# Nanobody swaps against Streptomyces PqqD

The target was coenzyme PQQ synthesis protein D (PqqD) from Streptomyces, and the binder was a 125-residue nanobody.

Target sequence: MAFRLHRHVTAVTTDTGMVILDERTGGYFELNGTGSATLTALLNGASQEEAVHRLTAGTDATPAQAAADVNAFLADLARRGLGSLA

Starting nanobody: QVQLVESGGGLVQAGGSLRLACIASGRTSSIKATAWFRQAPGKEREFVAAIPATGWYMYYGESVKGRFTISRDNAKNTVYLQMNRLKPEDTAVYFCAAVSEDIDELDDESEYRFWGQGTQVTVSS

Predicted structure:
């Protein structure tokens, strides 16, 4: 599944990761390096499987744990009104 | 059954920095989000910052964005609040709060179930 930010949501790359601004509410979010890399990959067309694979290649996480983390992250972003699964 | 204990409060000059810690114990694996709130004398409690359990993103209140950083160390069951460029207006009792459920509004204090006793931060001019 692909993930998309809503049209009122702006993402800006920073030195430490990424900042997400919800222009509708004024909400201000920061992503760490892991969150930034994961979201960037998905916005550029990577599948969730590809994102999981990248996480497992770079960390001690098992594929199951990486998948759970990606799913929770995306569910959280959706719950915050920042985006949705396509 | 989650217990939260704050530490790191104190007196600091304007422009200075402090780092608060919120140490969780009990059923810490069930925590879905942790947040800091603060209350200045005579004011309502104000949202400061929140970090979900994954720790991949953080949400900040308007008055502290760009100056405060919330972070998590899962190995220590600790959430930190790094406060930089402190102003007298940041003077307050700072509370750590947590919840074991998915919540809709990270900045709504009524959604948080577990609370610490608070730690005083005083910023002198």

The site on the target combined a strand from G27 to L31, the loop residue N32, and a helical surface that included T34, G35, T38, L55 and residues from D69 to R80. The nanobody's CDR2 lay along the strand and against the helices, while CDR3 met target R79 and R80. Numbering runs sequentially along each chain and follows no antibody scheme.

All structures and outcomes here were computed from models of the interface, and none was measured. Each mutant was compared with the parent sequence, meaning the best design up to that point.

## P to M at position 52

The binder's P52, in CDR2, only grazed target D76. With methionine there, predicted affinity fell sharply. The mutant could not be placed on the target with confidence, so its contacts offered no explanation.

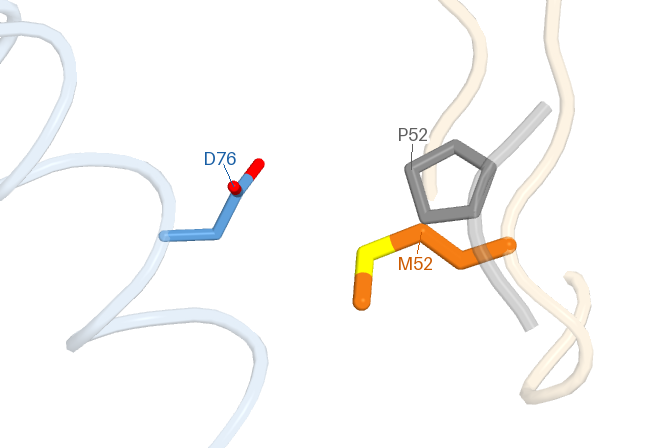
P to M at position 52 near target D76, with the old side chain gray, the new one orange and target residues blue. Throughout, dashed lines are the polar contacts of just the one model drawn; some don't hold up in repeat predictions, and the text doesn't count them.

## P to D at position 52, W to R at 56, Y to F at 57 and Y to R at 59

All four swaps fell in CDR2. Besides P52, they replaced W56, which lay against target T34, G35, T38, L55, D69, V70 and F73; Y57, which contacted target F29, L31 and F73 and hydrogen-bonded to D76 and R80; and Y59, which covered target G27 to F29.

The calculation strongly disfavored this mutant and gave no reliable pose. Putting charges in place of aromatic rings may have spoiled the packing, but no single swap could be blamed.

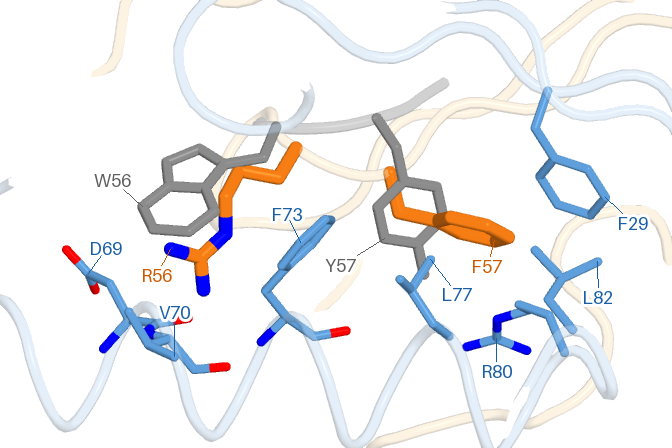
W to R at position 56 and Y to F at 57, laid onto the parent's pose near target F29, V70, F73 and R80.

## A to V at position 33, D to E at 102, S to T at 110 and R to S at 113

Binder A33 in CDR1 and S110 and R113 in CDR3 had no steady target contact, while D102 in CDR3 brushed target R79. The mutant was predicted to bind better and became the parent sequence, carrying all four swaps forward.

E102 packed against target R79 and formed a salt bridge with it, despite lying near the like-charged D76. The longer acid's reach was a plausible source of the gain, though the other swaps, still out of contact, could have acted indirectly.

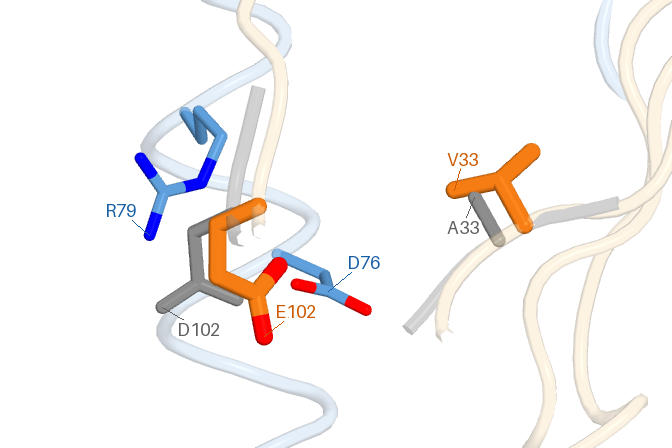
D to E at position 102 and A to V at 33, with target D76 and R79.

## W to F at position 56, Y to F at 59, D to F at 104 and L to D at 106

Binder W56 and Y59 lay on the target's helices and strand, respectively. In CDR3, D104 formed a salt bridge with target R79, and L106 rested on R80. This combination was predicted to be highly deleterious, and no trustworthy pose emerged. A smaller ring at 56 and a missing acid at 104 were both possible causes.

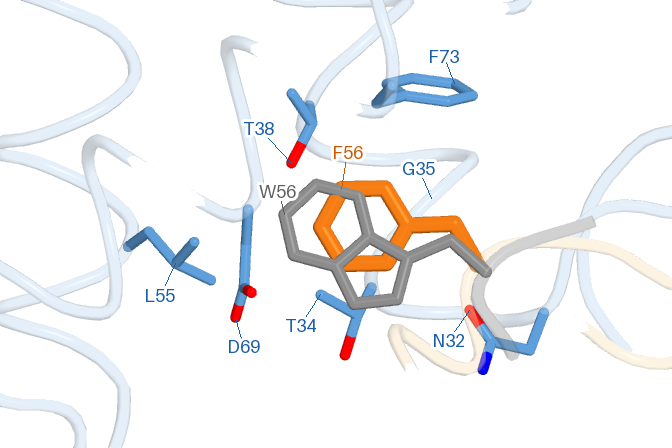
W to F at position 56 among target N32, T34, G35, T38, L55, D69 and F73.

## Y to Q at position 59, D to H at 104 and L to Q at 106

These swaps replaced the binder's ring over target G27 to F29, its acid paired with R79 and its leucine on R80. Together they were predicted to be neutral, and the parent was kept.

Q59 retained only target F29, and binder Y57 lost its hydrogen bond to D76. However, H104 hydrogen-bonded to the backbone of target R79, Q106 to R80, and Y57 gained packing on L77 and R80. The gains may have offset the losses, and the salt bridge at 104 appeared replaceable in this setting.

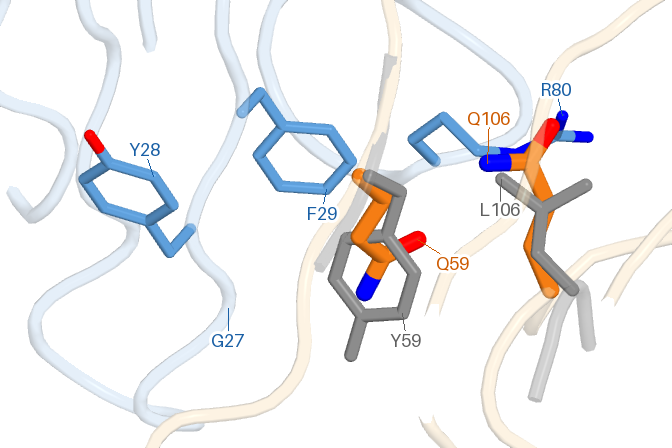
Y to Q at position 59 and L to Q at 106, with target G27, Y28, F29 and R80.

## P to M at position 52, with V33, E102, T110 and S113 present

Binder P52 still lay at the edge of target D76. The methionine mutant was a much poorer predicted binder than its parent.

This time a pose was available. M52 packed on target D76, but binder Y57 lost its contact with F73 and its hydrogen bonds to D76 and R80. Methionine and tyrosine seemed to compete for room around D76.

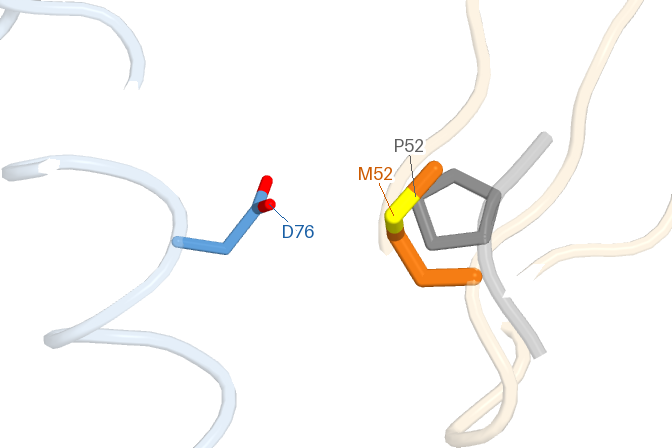
P to M at position 52 beside target D76.

## W to M at position 56

Binder W56 spanned target residues from T34 to F73, and its backbone hydrogen-bonded to that of N32. Predicted affinity dropped steeply with methionine.

M56 kept the backbone bond and touched target T34, G35 and F73, but lost T38, L55, D69 and V70. A slim, flexible chain apparently could not fill the space taken by tryptophan's fused rings.

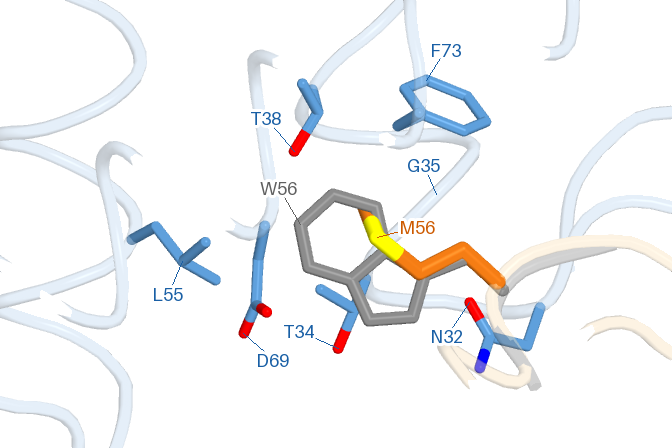
W to M at position 56 among target N32, T34, G35, T38, L55, D69 and F73.

## W to Y at position 56, Y to I at 57 and E to D at 102

In the parent, W56 filled its helical pocket, Y57 bridged the target's strand and helix, and E102 paired with target R79. The mutant was predicted to bind worse.

Y56 gave up target T38, L55, D69 and V70. I57 retained F29, L31 and D76 but lost F73 and the tyrosine's hydrogen bonds, while D102 traded its salt bridge for a backbone hydrogen bond to R79. Any of these losses could have contributed.

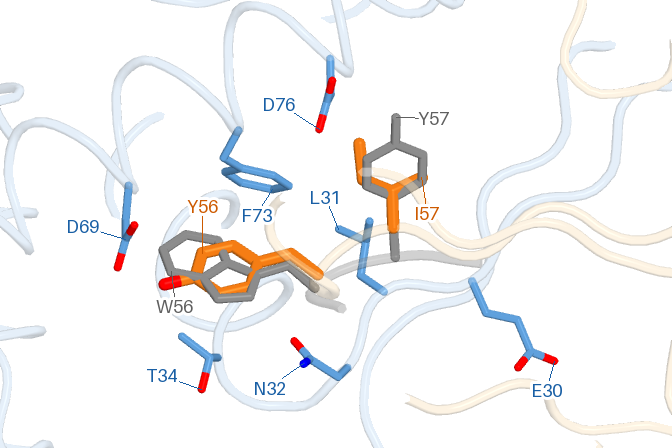
W to Y at position 56 and Y to I at 57, with target L31, N32, T34, D69, F73 and D76.

## W to Y at position 56

Here the only residue replaced was binder W56, with its broad contact across the target's helices. The swap was heavily disfavored by the calculation.

Y56 reached target T34, G35, D69 and F73 but missed T38, L55 and V70, suggesting that size and shape mattered beyond aromatic character. The preceding mutant had suffered less, so its other swaps may have partly compensated.

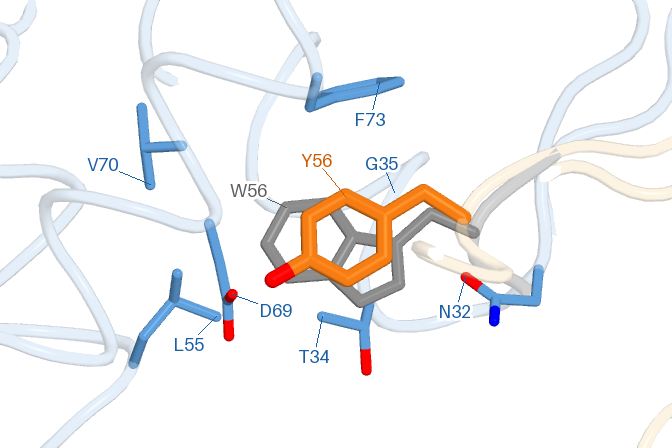
W to Y at position 56 among target N32, T34, G35, L55, D69, V70 and F73.

## Y to E at position 57, Y to W at 59 and E to W at 102

Binder Y57 lay between target F29, L31, F73 and D76, Y59 covered the strand, and E102 engaged R79. The mutant was predicted to bind far worse and had no dependable pose. An acid among hydrophobic residues and next to target D76 was one likely liability, though either new tryptophan could also have interfered.

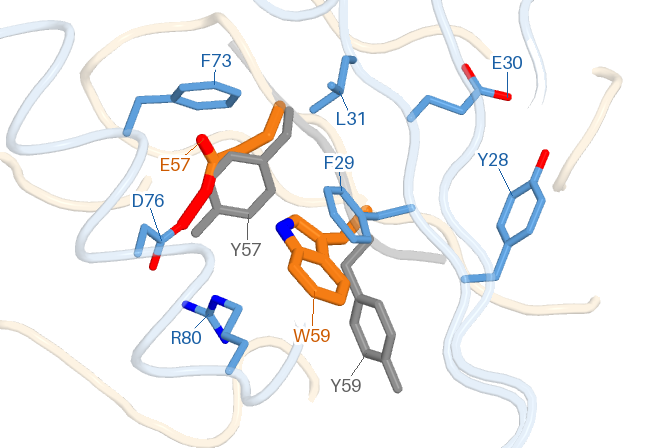
Y to E at position 57 and Y to W at 59, with target Y28, F29, L31, F73, D76 and R80.

## M to K at position 58

Binder M58, in CDR2, packed on target E30 and shared a backbone hydrogen bond with it. Predicted affinity fell with lysine.

K58 kept the backbone bond but lost the packing and formed no salt bridge. Nearby, binder W56 and Y60 gained contacts, while G55 lost its bond to target N32 and Y57 slipped off F73. Methionine's nonpolar packing seemed more useful here than a charge opposite to E30.

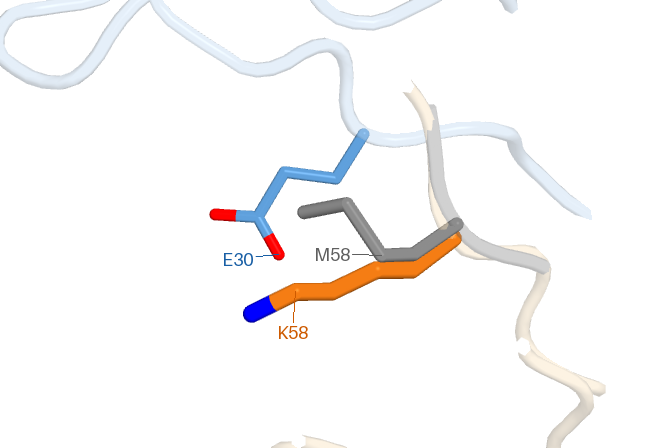
M to K at position 58 beside target E30.

## Y to K at position 57

Binder Y57 combined packing on target F29, L31, F73 and D76 with hydrogen bonds to D76 and R80. Lysine was predicted to be severely deleterious, and the pose was uncertain. Although target D76 offered an opposite charge, burying lysine among hydrophobic residues and near R80 was probably costly.

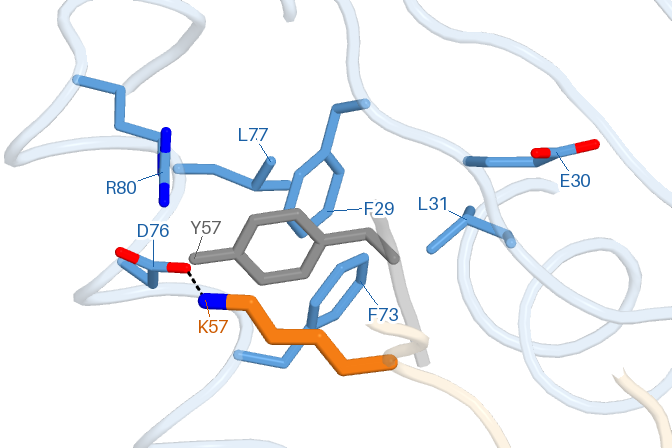
Y to K at position 57 among target F29, L31, F73, D76, L77 and R80.

## P to M at position 52, G to D at 55 and Y to L at 57

Binder P52 grazed target D76, the G55 backbone bonded to N32, and Y57 sat between strand and helix. Predicted affinity rose sharply, and this mutant became the parent sequence.

M52 packed on target D76, and D55 kept the bond to N32. L57 gave up F73 and the tyrosine's hydrogen bonds but packed on target F29, L31, D76 and L77. Binder W56 and M58 also gained packing on N32 and L31, respectively. The smaller leucine may have made room for methionine, which had been disfavored beside tyrosine, although leucine was never tried alone.

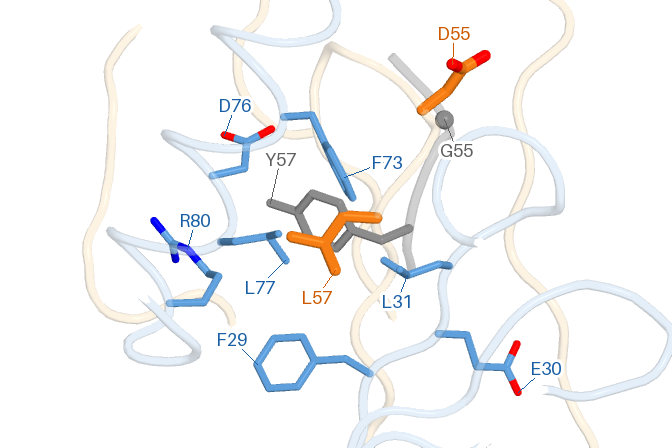
Y to L at position 57 and G to D at 55, with target F29, L31, F73, D76, L77 and R80.

## W to T at position 56, M to R at 58, Y to M at 59 and D to E at 104

Binder W56 occupied the helical pocket, M58 lay along target E30 to N32, Y59 covered G27 to F29, and D104 paired with R79. The result was a far poorer predicted binder.

T56 touched only target F73 and lost the backbone bond to N32. R58 lost its packing, M59 kept only F29, and E104 made no salt bridge. Emptying the pocket probably hurt, as with earlier swaps at 56, but the losses could not be separated.

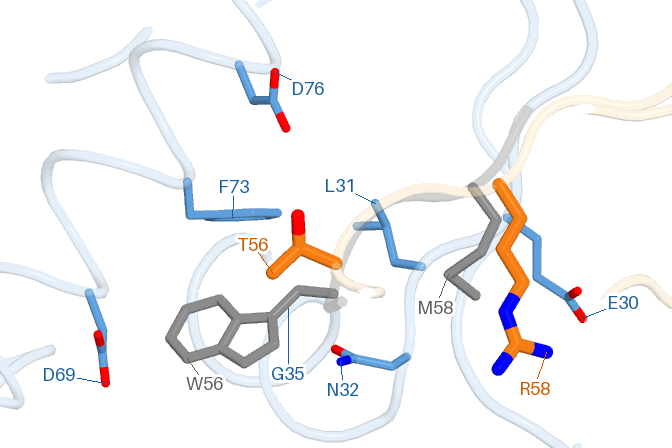
W to T at position 56 and M to R at 58, with target E30, L31, N32, G35, D69 and F73.

## D to G at position 55

Binder D55 contacted the target only through a backbone hydrogen bond to N32. Restoring glycine was predicted to be beneficial, and the swap was carried forward.

G55 made the same bond, so the contacts did not explain the improvement. Glycine may simply have suited the loop's geometry. The result pointed to M52 and L57, taken together, as the source of the earlier gain.

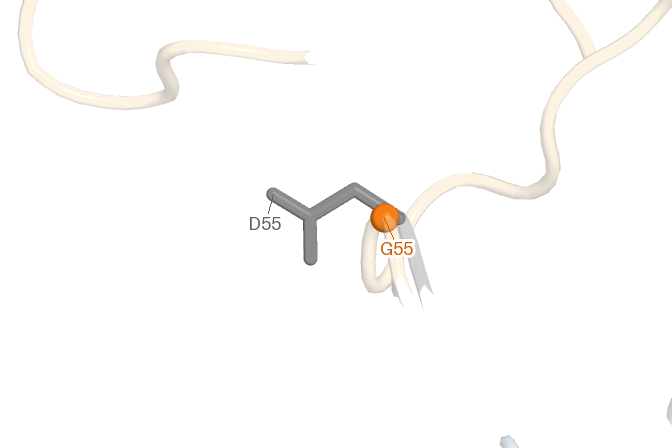
D to G at position 55, with no target residue close enough to be drawn.

## E to D at position 102

Binder E102 now packed on target R79 without a salt bridge and remained near D76. Shortening it left predicted affinity essentially unchanged, so the parent stayed. D102 made the same contacts, suggesting that the acid's length mattered little in this background.

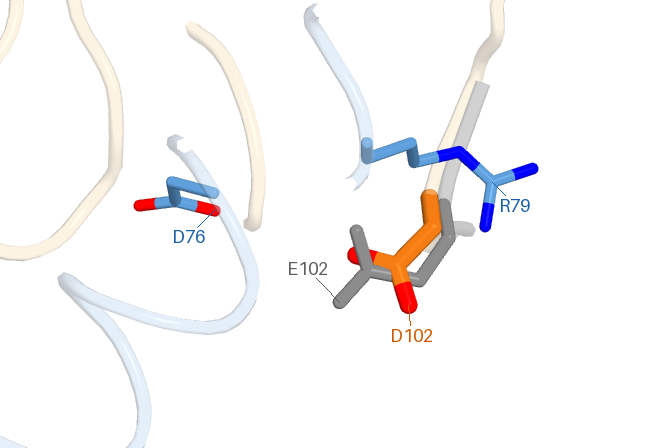
E to D at position 102 beside target D76 and R79.

## The final design and the target's preferences

The best design differed from the start by V33, M52, L57, E102, T110 and S113. It was predicted to bind far better than the starting nanobody, with a confidently modelled interface.

Final sequence: QVQLVESGGGLVQAGGSLRLACIASGRTSSIKVTAWFRQAPGKEREFVAAIMATGWLMYYGESVKGRFTISRDNAKNTVYLQMNRLKPEDTAVYFCAAVSEEIDELDDETEYSFWGQGTQVTVSS

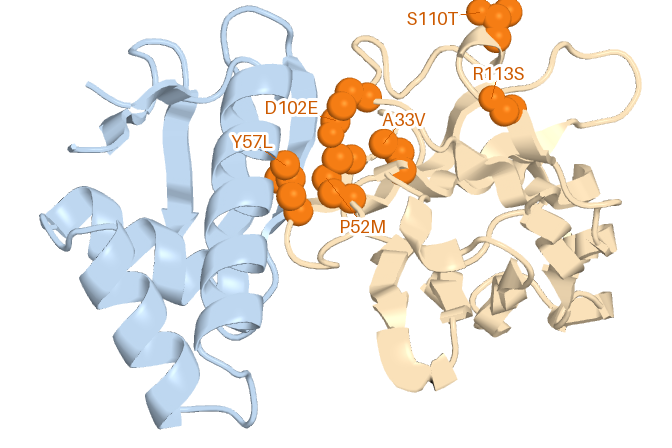
The final complex, with the target pale blue, the binder pale orange and side chains that differ from the start as orange spheres.

The predictions favored an interface carried by CDR2 and the adjoining framework, with binder W56, M58 and Y60 pairing backbone to backbone with target N32, E30 and Y28. Tryptophan at 56 was the clearest preference, since every mutant that replaced it was disfavored. The calculation also favored leucine at 57 against target F29, L31 and L77, together with methionine at 52 on D76, glycine at 55 and methionine at 58.

Binder Y59 on the strand and CDR3 positions 102 to 106 around target R79 and R80 appeared more tolerant. Either acid served at 102 in the final background, and polar replacements at 59, 104 and 106 were jointly neutral. The predictions argued against a smaller side chain at 56, a charge at 57 or 58, and methionine at 52 while tyrosine remained at 57.